# Minibinder design against GrpE

The target was the protein GrpE from the Patescibacteria group, possibly a single domain of it.

Target sequence: MSEKQNKLDNRQSRLAGTENRRQTTDDEEKKQKKDSLQKRYDELEHKYKRALADYQNLLKQTAKEKQEFIRYANEQFIHEILPVYDNLRLALKHAKDTPDGAGIRDGVKYILKQFKDVLNNLGVEEIKTAGMKFDHNTMEAIEGKGDKVKKEVRPGYTLHGKVIAPAKVIVA

Starting binder: MTKEERERLVEKIIERLERAAKRIPGSEPEPDFRPLINLAKKALYAILSNPELMEFVKKVFKA

Backbone model:
Amino acid sequence: MSEKQNKLDNRQSRLAGTENRRQTTDDEEKKQKKDSLQKRYDELEHKYKRALADYQNLLKQTAKEKQEFIRYANEQFIHEILPVYDNLRLALKHAKDTPDGAGIRDGVKYILKQFKDVLNNLGVEEIKTAGMKFDHNTMEAIEGKGDKVKKEVRPGYTLHGKVIAPAKVIVA
Amino acid sequence: MTKEERERLVEKIIERLERAAKRIPGSEPEPDFRPLINLAKKALYAILSNPELMEFVKKVFKA
């Protein structure tokens, strides 16, 4: 009787032990898979958020570069138009005896006044030199020695306060 | 300068300004530079009939 009971108890104990171990092992494997999937999800989410941040930074940098290129292109056009304006002003100044008289001179003067007004509205301003002390930030001395502007040889200009063409002066 | 030479110089100056304006990116340039080109055109055509003024314009535009 004792050996049969012990054999039956051992069989039942081994079967119960085997089933409990399999159940516990299955629960641990499910937890490990869930933790592994969560870790992979967290890694993928981190990678996605980094890629999104990199993309947003690229968009900001591209927009900034485009704005700088547009500003540069606008400055280049102003560099093309200012010599035309300056040369027309000089031409009018040198035309003392025109065959067509005051009508042509008055018409050109009026057009150049409109030209100046449009330039001012665009933020282009002439650098003041008459009666001024020489300023190497806004002026270029082409002749002479000293601290004071003697004569303006060519006008200088700012665009929104930035010097885009220094005034060329003679100093004394 | 002959009349034809003066007209050609004015056309070259305006073409250069128009080309510079076209290099600005975007569907419409900002700011609008067309008023300046139109004023330059008006002034150049107004002095076109004066050979002395156009000789001076030719001289300074070469520099």
């Amino acid at each position: 009787m004792s050996e049969k009971q012990n054999k039956l108890d051992n069989r039942q104990s081994r079967l119960a032990g085997t089933e409990n171990r399999r159940q516990t092992t299955d629960d641990e494997e499910k937890k490990q898979k869930k933790d592994s999937l969560q870790k992979r999800y967290d890694e993928l989410e981190h990678k996605y958020k980094r890629a999104l941040a990199d993309y947003q930074n690229l968009l900001k940098q591209t927009a900034k570069e485009k704005q700088e290129f547009i500003r540069y292109a606008n400055e280049q056009f102003i560099h093309e138009i200012l010599p035309v304006y300056d040369n027309l002003r000089l031409a009018l100044k040198h035309a003392k005896d025109t065959p067509d008289g005051a009508g042509i001179r008055d018409g050109v003067k009026y057009i150049l006044k409109q030209f100046k007004d449009v330039l001012n509205n665009l933020g282009v301003e002439e650098i003041k030199t008459a009666g001024m002390k020489f300023d190497h930030n806004t002026m270029e001395a082409i002749e002479g020695k000293g601290d004071k502007v003697k004569k303006e040889v060519r006008p200088g200009y700012t665009l929104h306060g930035k010097v885009i063409a220094p005034a060329k002066v003679i100093v004394a | 300068m002959t009349k034809e030479e003066r007209e050609r110089l004015v056309e070259k100056i305006i073409e250069r300004l128009e080309r510079a304006a076209k290099r600005i990116p975007g569907s419409e340039p900002e700011p609008d530079f067309r008023p300046l080109i139109n004023l330059a055109k008006k002034a150049l055509y107004a002095i076109l009939s004066n050979p002395e003024l156009m000789e001076f314009v030719k001289k300074v535009f070469k520099a």

All structures and effects on binding described here were computed, and none has been tested experimentally.

## 1. Binder positions 33 and 37

This step changed phenylalanine 33 to glutamine and isoleucine 37 to valine in the binder's second helix. Phe33 had rested against the target's Asn74, Phe77, Ile78 and Leu122, and Ile37 against Phe77. The variant ranked far lower than the starting design and was dropped. It could not be placed reliably on the target, perhaps because both substitutions removed nonpolar surface beside Phe77.

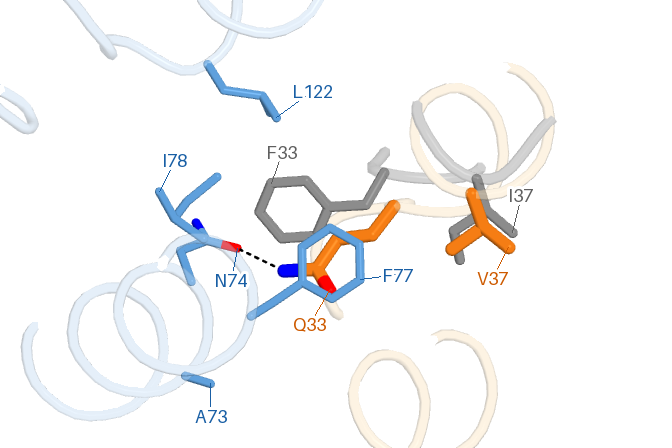
Phenylalanine 33 to glutamine and isoleucine 37 to valine, with old side chains gray, new ones orange and target residues, including Asn74 and Phe77, blue. In every panel, a dashed line is a polar contact in that particular model; some don't hold up in repeat predictions, and the text doesn't count them.

## 2. Binder positions 17 and 39

Leucine 17 to phenylalanine was paired with leucine 39 to methionine. Leu17, in the first helix, had touched the target's Glu80, Ile81 and Val84, while Leu39, in the second, had met Ile111, Gln114 and Phe115. The pair was predicted to impair binding severely and was discarded. No dependable complex emerged. Both replacements were hydrophobic, so shape may have been the problem, at either site.

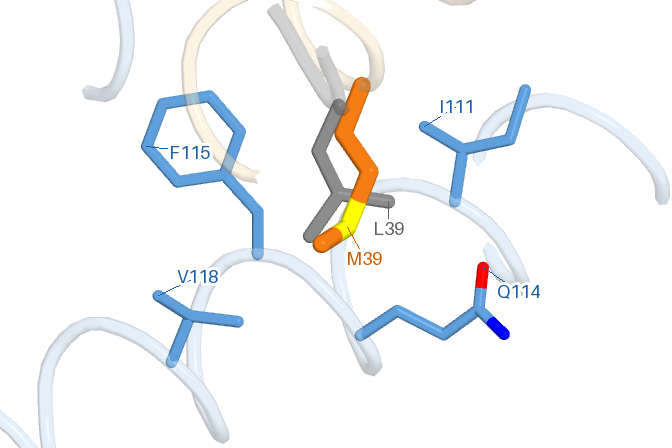
Leucine 39 to methionine beside the target's Ile111, Gln114 and Phe115.

## 3. Binder position 36

The only substitution was leucine 36 to lysine, at a second-helix site surrounded by the target's Ile81, Phe115, Val118, Leu119 and Leu122. Predicted binding weakened sharply, so leucine stayed. The binder's placement became uncertain, probably because this hydrophobic patch offered nothing to compensate for burying a charge.

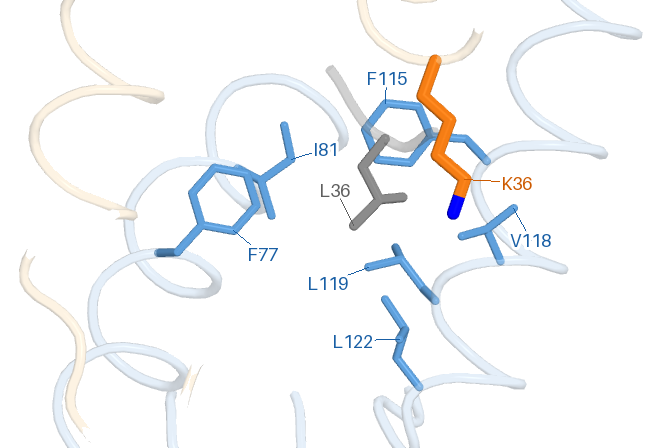
Leucine 36 to lysine, overlaid on the earlier complex, with the target's Ile81, Phe115 and Leu119.

## 4. Binder positions 47 and 60

Here the binder took isoleucine 47 to valine and valine 60 to alanine. Ile47 had only grazed the target's Leu88 and Val108, and Val60, in the third helix, had leaned on Asn87. The ranking hardly moved, and neither substitution was kept. Val47 settled against Val108, and Ala60 stayed on Asn87 with an added backbone hydrogen bond. Binder Ala43 and Leu44 left Leu88, so gains and losses may have cancelled.

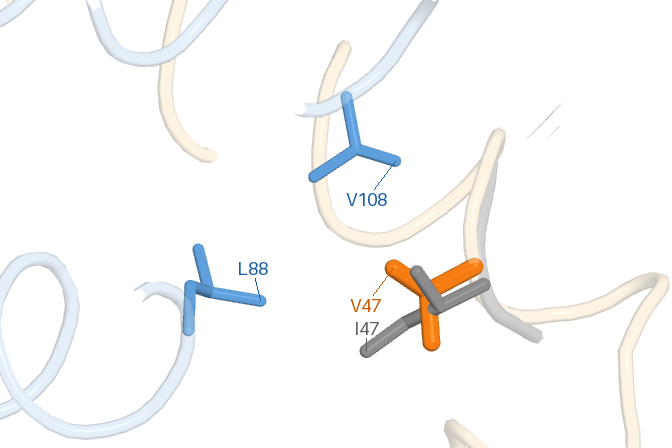
Isoleucine 47 to valine near the target's Leu88 and Val108.

## 5. Binder positions 43 and 46

Alanine 43 to valine came with alanine 46 to leucine, both in the second helix. Ala43 had sat against the target's Leu88, with Ala46 just brushing Ile104 and Val108. Together they were expected to hurt considerably and were set aside. Val43 added the target's Ile111 and Leu46 reached Gly107 and Val108, but the binder's first helix lost contacts with Glu80 and Val84. The added bulk may have shifted the whole binder.

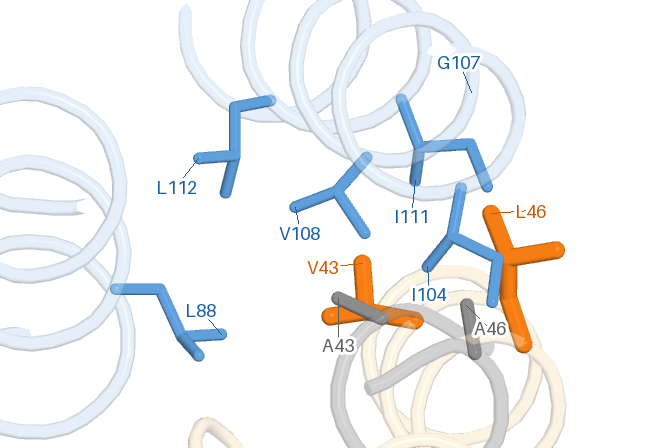
Alanine 43 to valine and alanine 46 to leucine near the target's Leu88, Val108 and Ile111.

## 6. Binder positions 33 and 49

The substitutions were phenylalanine 33 to tyrosine and serine 49 to glutamate. Phe33 had lain against the target's Asn74, Phe77, Ile78 and Leu122, while Ser49, in a loop, had skimmed Ile104. This variant ranked higher and became the best design so far. Tyr33 preserved the ring's contacts and added a hydrogen bond to Asn74, whereas Glu49 had no consistent partner. An aromatic ring with a polar tip plausibly suited this partly polar site, though tyrosine was not tested alone.

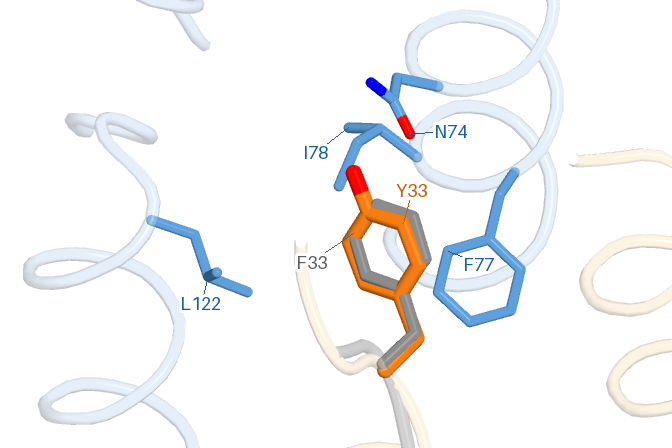
Phenylalanine 33 to tyrosine with the target's Asn74, Phe77, Ile78 and Leu122.

## 7. Binder positions 53 and 57

In the third helix, the step changed leucine 53 to methionine and valine 57 to isoleucine. Leu53 had touched the target's Ala95, and Val57 had scarcely reached Ala91. The pair was predicted to strengthen binding, and both were carried forward. Met53 covered Ala91 as well as Ala95, Ile57 met Asn87 and Leu88, and binder Val60 gained Pro83 and Val84. The longer side chains likely seated this helix more snugly, despite contacts lost by binder Leu44 and Ile47.

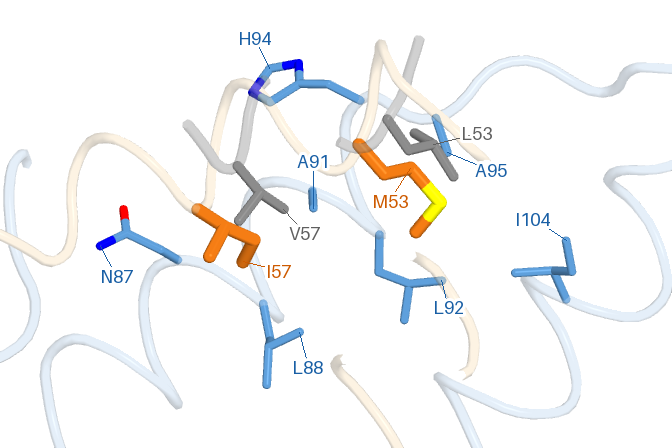
Leucine 53 to methionine and valine 57 to isoleucine along the target's Asn87, Leu88, Ala91 and Ala95.

## 8. Binder positions 21 and 53

Alanine 21 to glutamine accompanied methionine 53 to isoleucine. Ala21, in the first helix, had faced the target's Phe77, and Met53 had spanned Ala91 and Ala95. The result ranked far below the best design so far and was dropped. Gln21 still touched Phe77, but Ile53 lost Ala91, and binder Ile57 left Asn87. Either a polar group beside the aromatic ring or the shorter reach of isoleucine could have been responsible.

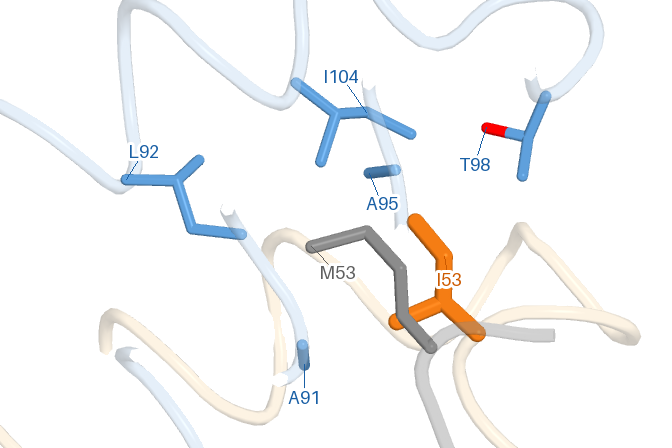
Methionine 53 to isoleucine near the target's Ala91 and Ala95.

## 9. Binder position 60

This step tried valine 60 to isoleucine, where valine had contacted the target's Pro83, Val84 and Asn87. Predicted binding was essentially unchanged, and valine was retained. Isoleucine touched the same residues. Together with the earlier alanine variant, this suggested some freedom in side-chain size here.

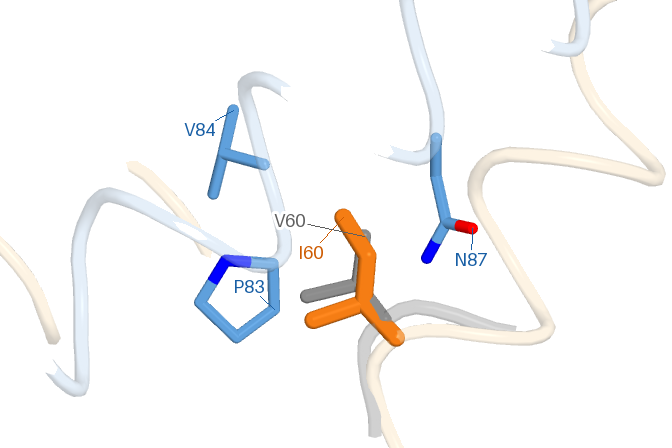
Valine 60 to isoleucine against the target's Pro83, Val84 and Asn87.

## 10. Binder position 16

Arginine 16 to glutamate altered a first-helix residue that had formed a salt bridge with the target's Glu80. The substitution was predicted to impair binding greatly and was not adopted. Glu16 found no lasting partner, and binder Val60 slipped off Pro83 and Val84. Reversing the charge probably replaced attraction to Glu80 with repulsion.

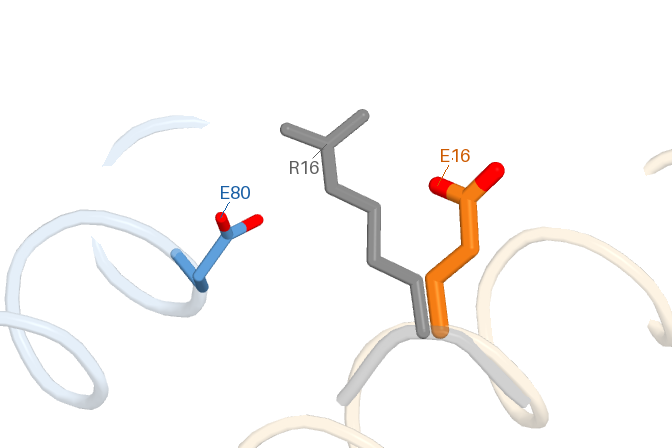
Arginine 16 to glutamate opposite the target's Glu80.

## 11. Binder position 35

Proline 35 to glutamate changed a second-helix residue that had only marginal contact with the target's Val118. It was expected to help and joined the best design so far. Glu35 was just as peripheral. Nearby, binder Asp32 gained the target's Leu122, while Pro31 lost Asn74 and Leu36 lost Leu122. These contacts did not explain the gain, though removing a proline may have let the helix settle differently.

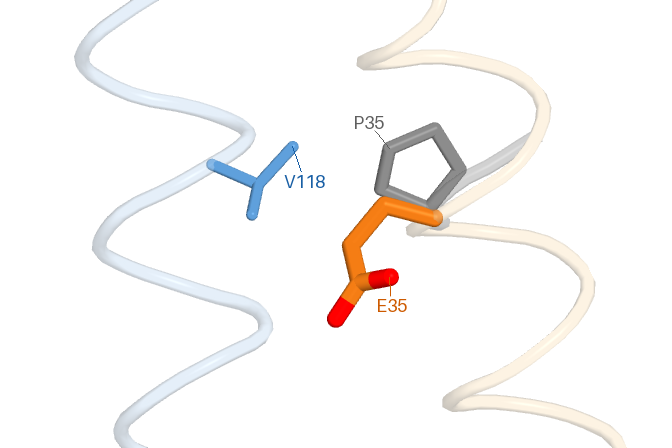
Proline 35 to glutamate near the target's Val118.

## 12. Binder position 20

The substitution was alanine 20 to glutamate, at a first-helix site tucked against the target's Phe77 and Glu80. The variant fell far down the ranking, so alanine remained. Glu20 touched both residues but brought its negative charge close to that of Glu80, and the binder's following loop lost contacts with Phe77 and Ile70. Repulsion, perhaps with crowding, was the likely cause.

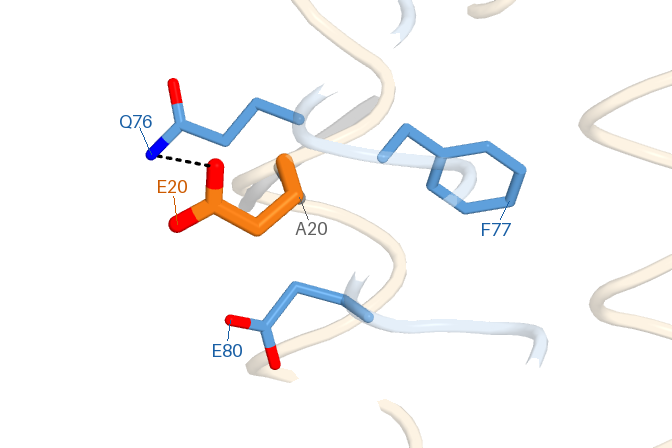
Alanine 20 to glutamate beside the target's Phe77 and Glu80.

## 13. Binder positions 17 and 43

Leucine 17 to alanine was combined with alanine 43 to leucine. Leu17 had contacted the target's Glu80, Ile81 and Val84, and Ala43 had contacted Leu88 and Ile111. A large loss of binding was predicted, and the pair was discarded. Ala17 hardly reached the target. Leu43 extended to Val108, Leu112 and Phe115, but binder Ala40 and Val60 lost contacts. The leucine may have propped the surfaces apart, although its effect could not be separated from that of Ala17.

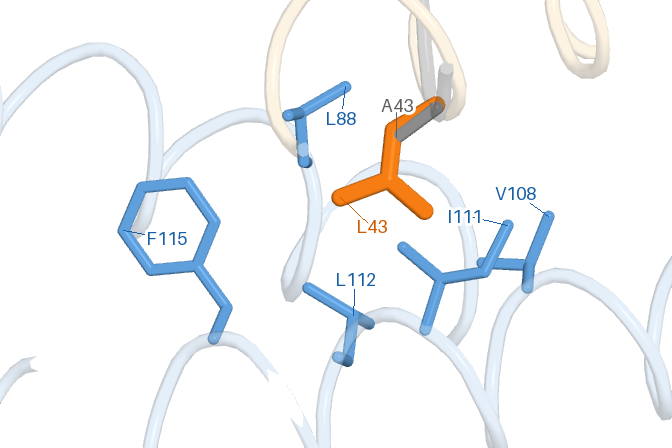
Alanine 43 to leucine among the target's Leu88, Val108, Ile111, Leu112 and Phe115.

## 14. Binder positions 36 and 39

This step made leucine 36 to glutamine and leucine 39 to tyrosine. Leu36 had nestled among the target's Ile81, Phe115, Val118 and Leu119, with Leu39 against Ile111, Gln114 and Phe115. The variant ranked much lower and was abandoned. Modeling gave no trustworthy arrangement of the two chains. Like lysine, glutamine probably suited the hydrophobic patch poorly, and the bulky tyrosine may have contributed.

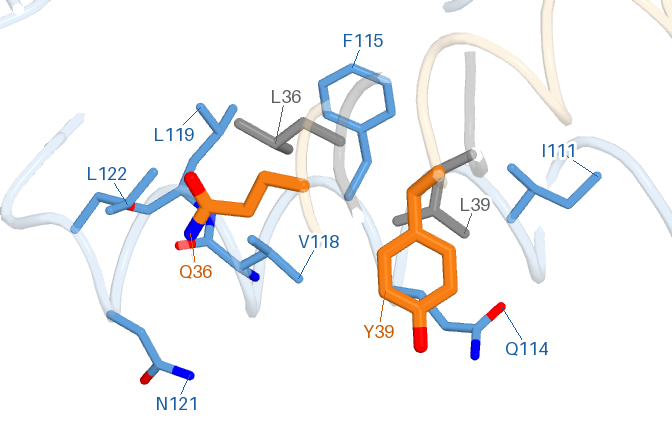
Leucine 36 to glutamine and leucine 39 to tyrosine, overlaid on the earlier complex, near the target's Ile111, Phe115 and Val118.

## 15. Binder position 43

Alanine 43 to valine was now tried alone, where alanine had touched the target's Leu88 and Ile111. It was predicted to weaken binding and was not kept. Val43 added Val108 and Leu112, but binder Arg16, Ala40 and Met53 lost packing against Glu80, Phe115 and Ala91, respectively. Even a modest enlargement here seemed to disturb the fit across all three binder helices.

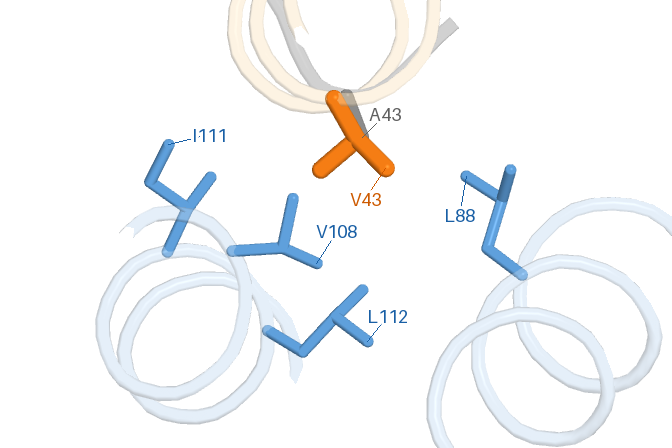
Alanine 43 to valine with the target's Leu88, Val108, Ile111 and Leu112.

## 16. Binder position 57

Isoleucine 57 to threonine replaced a side chain that had rested on the target's Asn87 and Leu88. This was expected to hurt badly, and isoleucine stayed. Thr57 made only glancing contact with Ala91, and binder Val60 came away from Pro83 and Val84. Threonine was probably too short and polar to hold the third helix against Leu88.

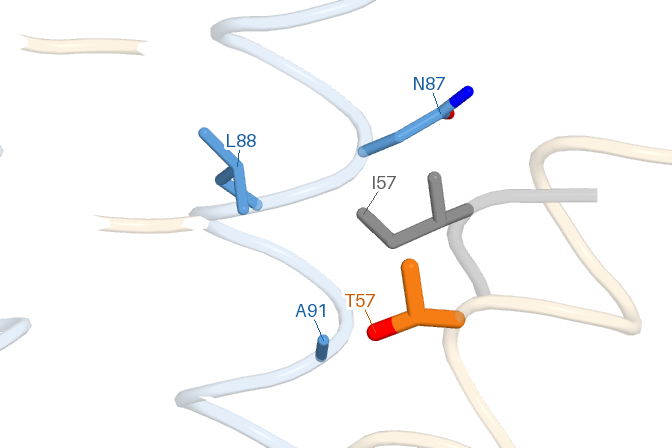
Isoleucine 57 to threonine near the target's Asn87, Leu88 and Ala91.

## 17. Binder positions 36 and 52

Leucine 36 to tyrosine came with glutamate 52 to proline. Leu36 had lain among the target's Ile81, Phe115, Val118 and Leu119, and Glu52, in the third helix, had brushed Lys96. Predicted binding was much weaker, so neither was retained. Tyr36 traded Phe115 and Leu119 for Phe77 and Leu122, and Pro52 had no stable contact. The ring may have fitted leucine's pocket poorly, or proline may have disturbed its helix.

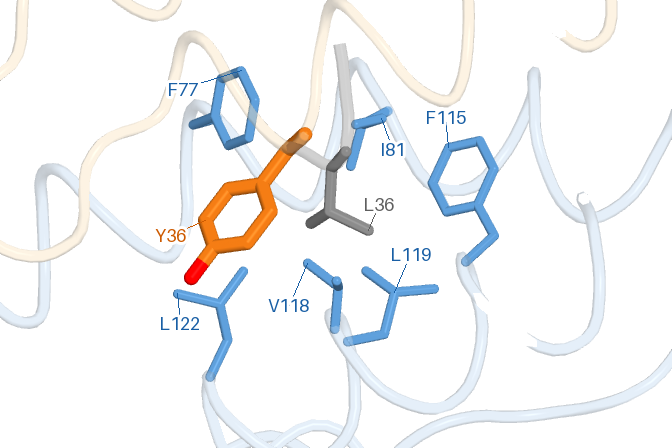
Leucine 36 to tyrosine among the target's Phe77, Ile81, Phe115 and Leu122.

## 18. Binder positions 17 and 21

In the first helix, the step changed leucine 17 to proline and alanine 21 to leucine. Leu17 had met the target's Glu80, Ile81 and Val84, and Ala21 had met Phe77. The variant ranked about level with the best design so far and was not carried forward. Pro17 kept Glu80 and Ile81, Leu21 stayed on Phe77, and binder Ile13 picked up Val84. This may have offset the losses, but the contacts did not explain why a helical proline was tolerated.

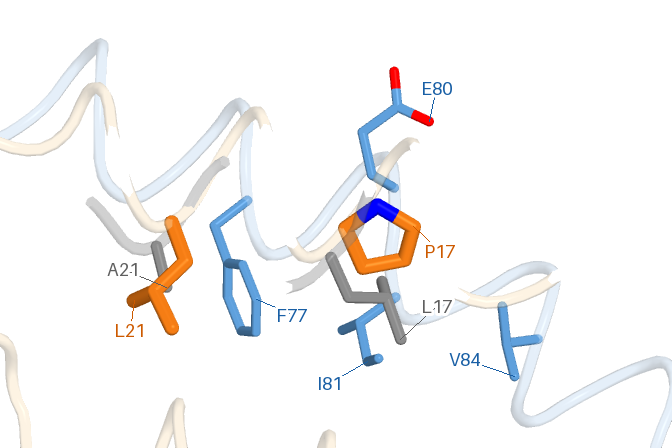
Leucine 17 to proline and alanine 21 to leucine beside the target's Phe77, Glu80, Ile81 and Val84.

## The best design and what the target favored

The best design came from step 11 and ranked far higher than the start, with a confidently modeled interface. It carried phenylalanine 33 to tyrosine, proline 35 to glutamate, serine 49 to glutamate, leucine 53 to methionine and valine 57 to isoleucine.

Final binder: MTKEERERLVEKIIERLERAAKRIPGSEPEPDYRELINLAKKALYAILENPEMMEFIKKVFKA

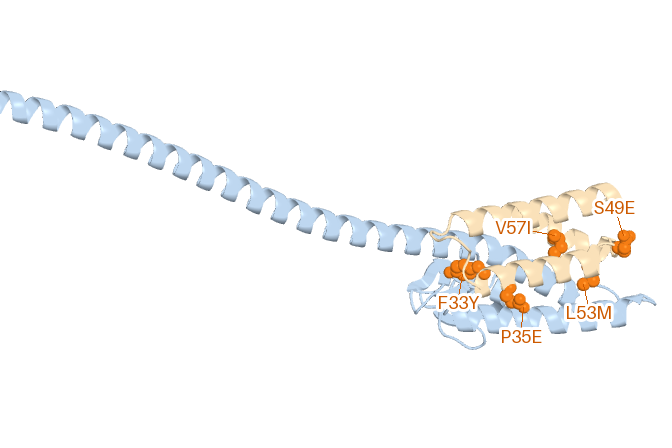
The final complex, with the target pale blue, the binder pale orange and side chains that differ from the start as orange spheres.

The predictions favored a closely fitted hydrophobic face on the binder's second helix. Leu36 suited the pocket around the target's Ile81, Phe115 and Leu119, with Leu39 alongside on Ile111, though the latter was never changed alone. Position 33 did best with an aromatic ring against the target's Phe77, and tyrosine also offered a hydrogen bond to Asn74. Position 43 preferred alanine, even though larger residues touched more of the target.

On the third helix, the predictions favored Ile57 against the target's Asn87 and Leu88, together with Met53 across Ala91 and Ala95, while position 60 accepted different nonpolar sizes. On the first, they favored positive Arg16 and small, uncharged Ala20 opposite the target's Glu80. Evidence at binder positions 17 and 21 was mixed, and the peripheral position 35 did better as glutamate than proline.

The predictions argued against acidic residues facing the target's Glu80, charged or polar side chains at binder positions 36 and 57, and extra bulk at binder position 43.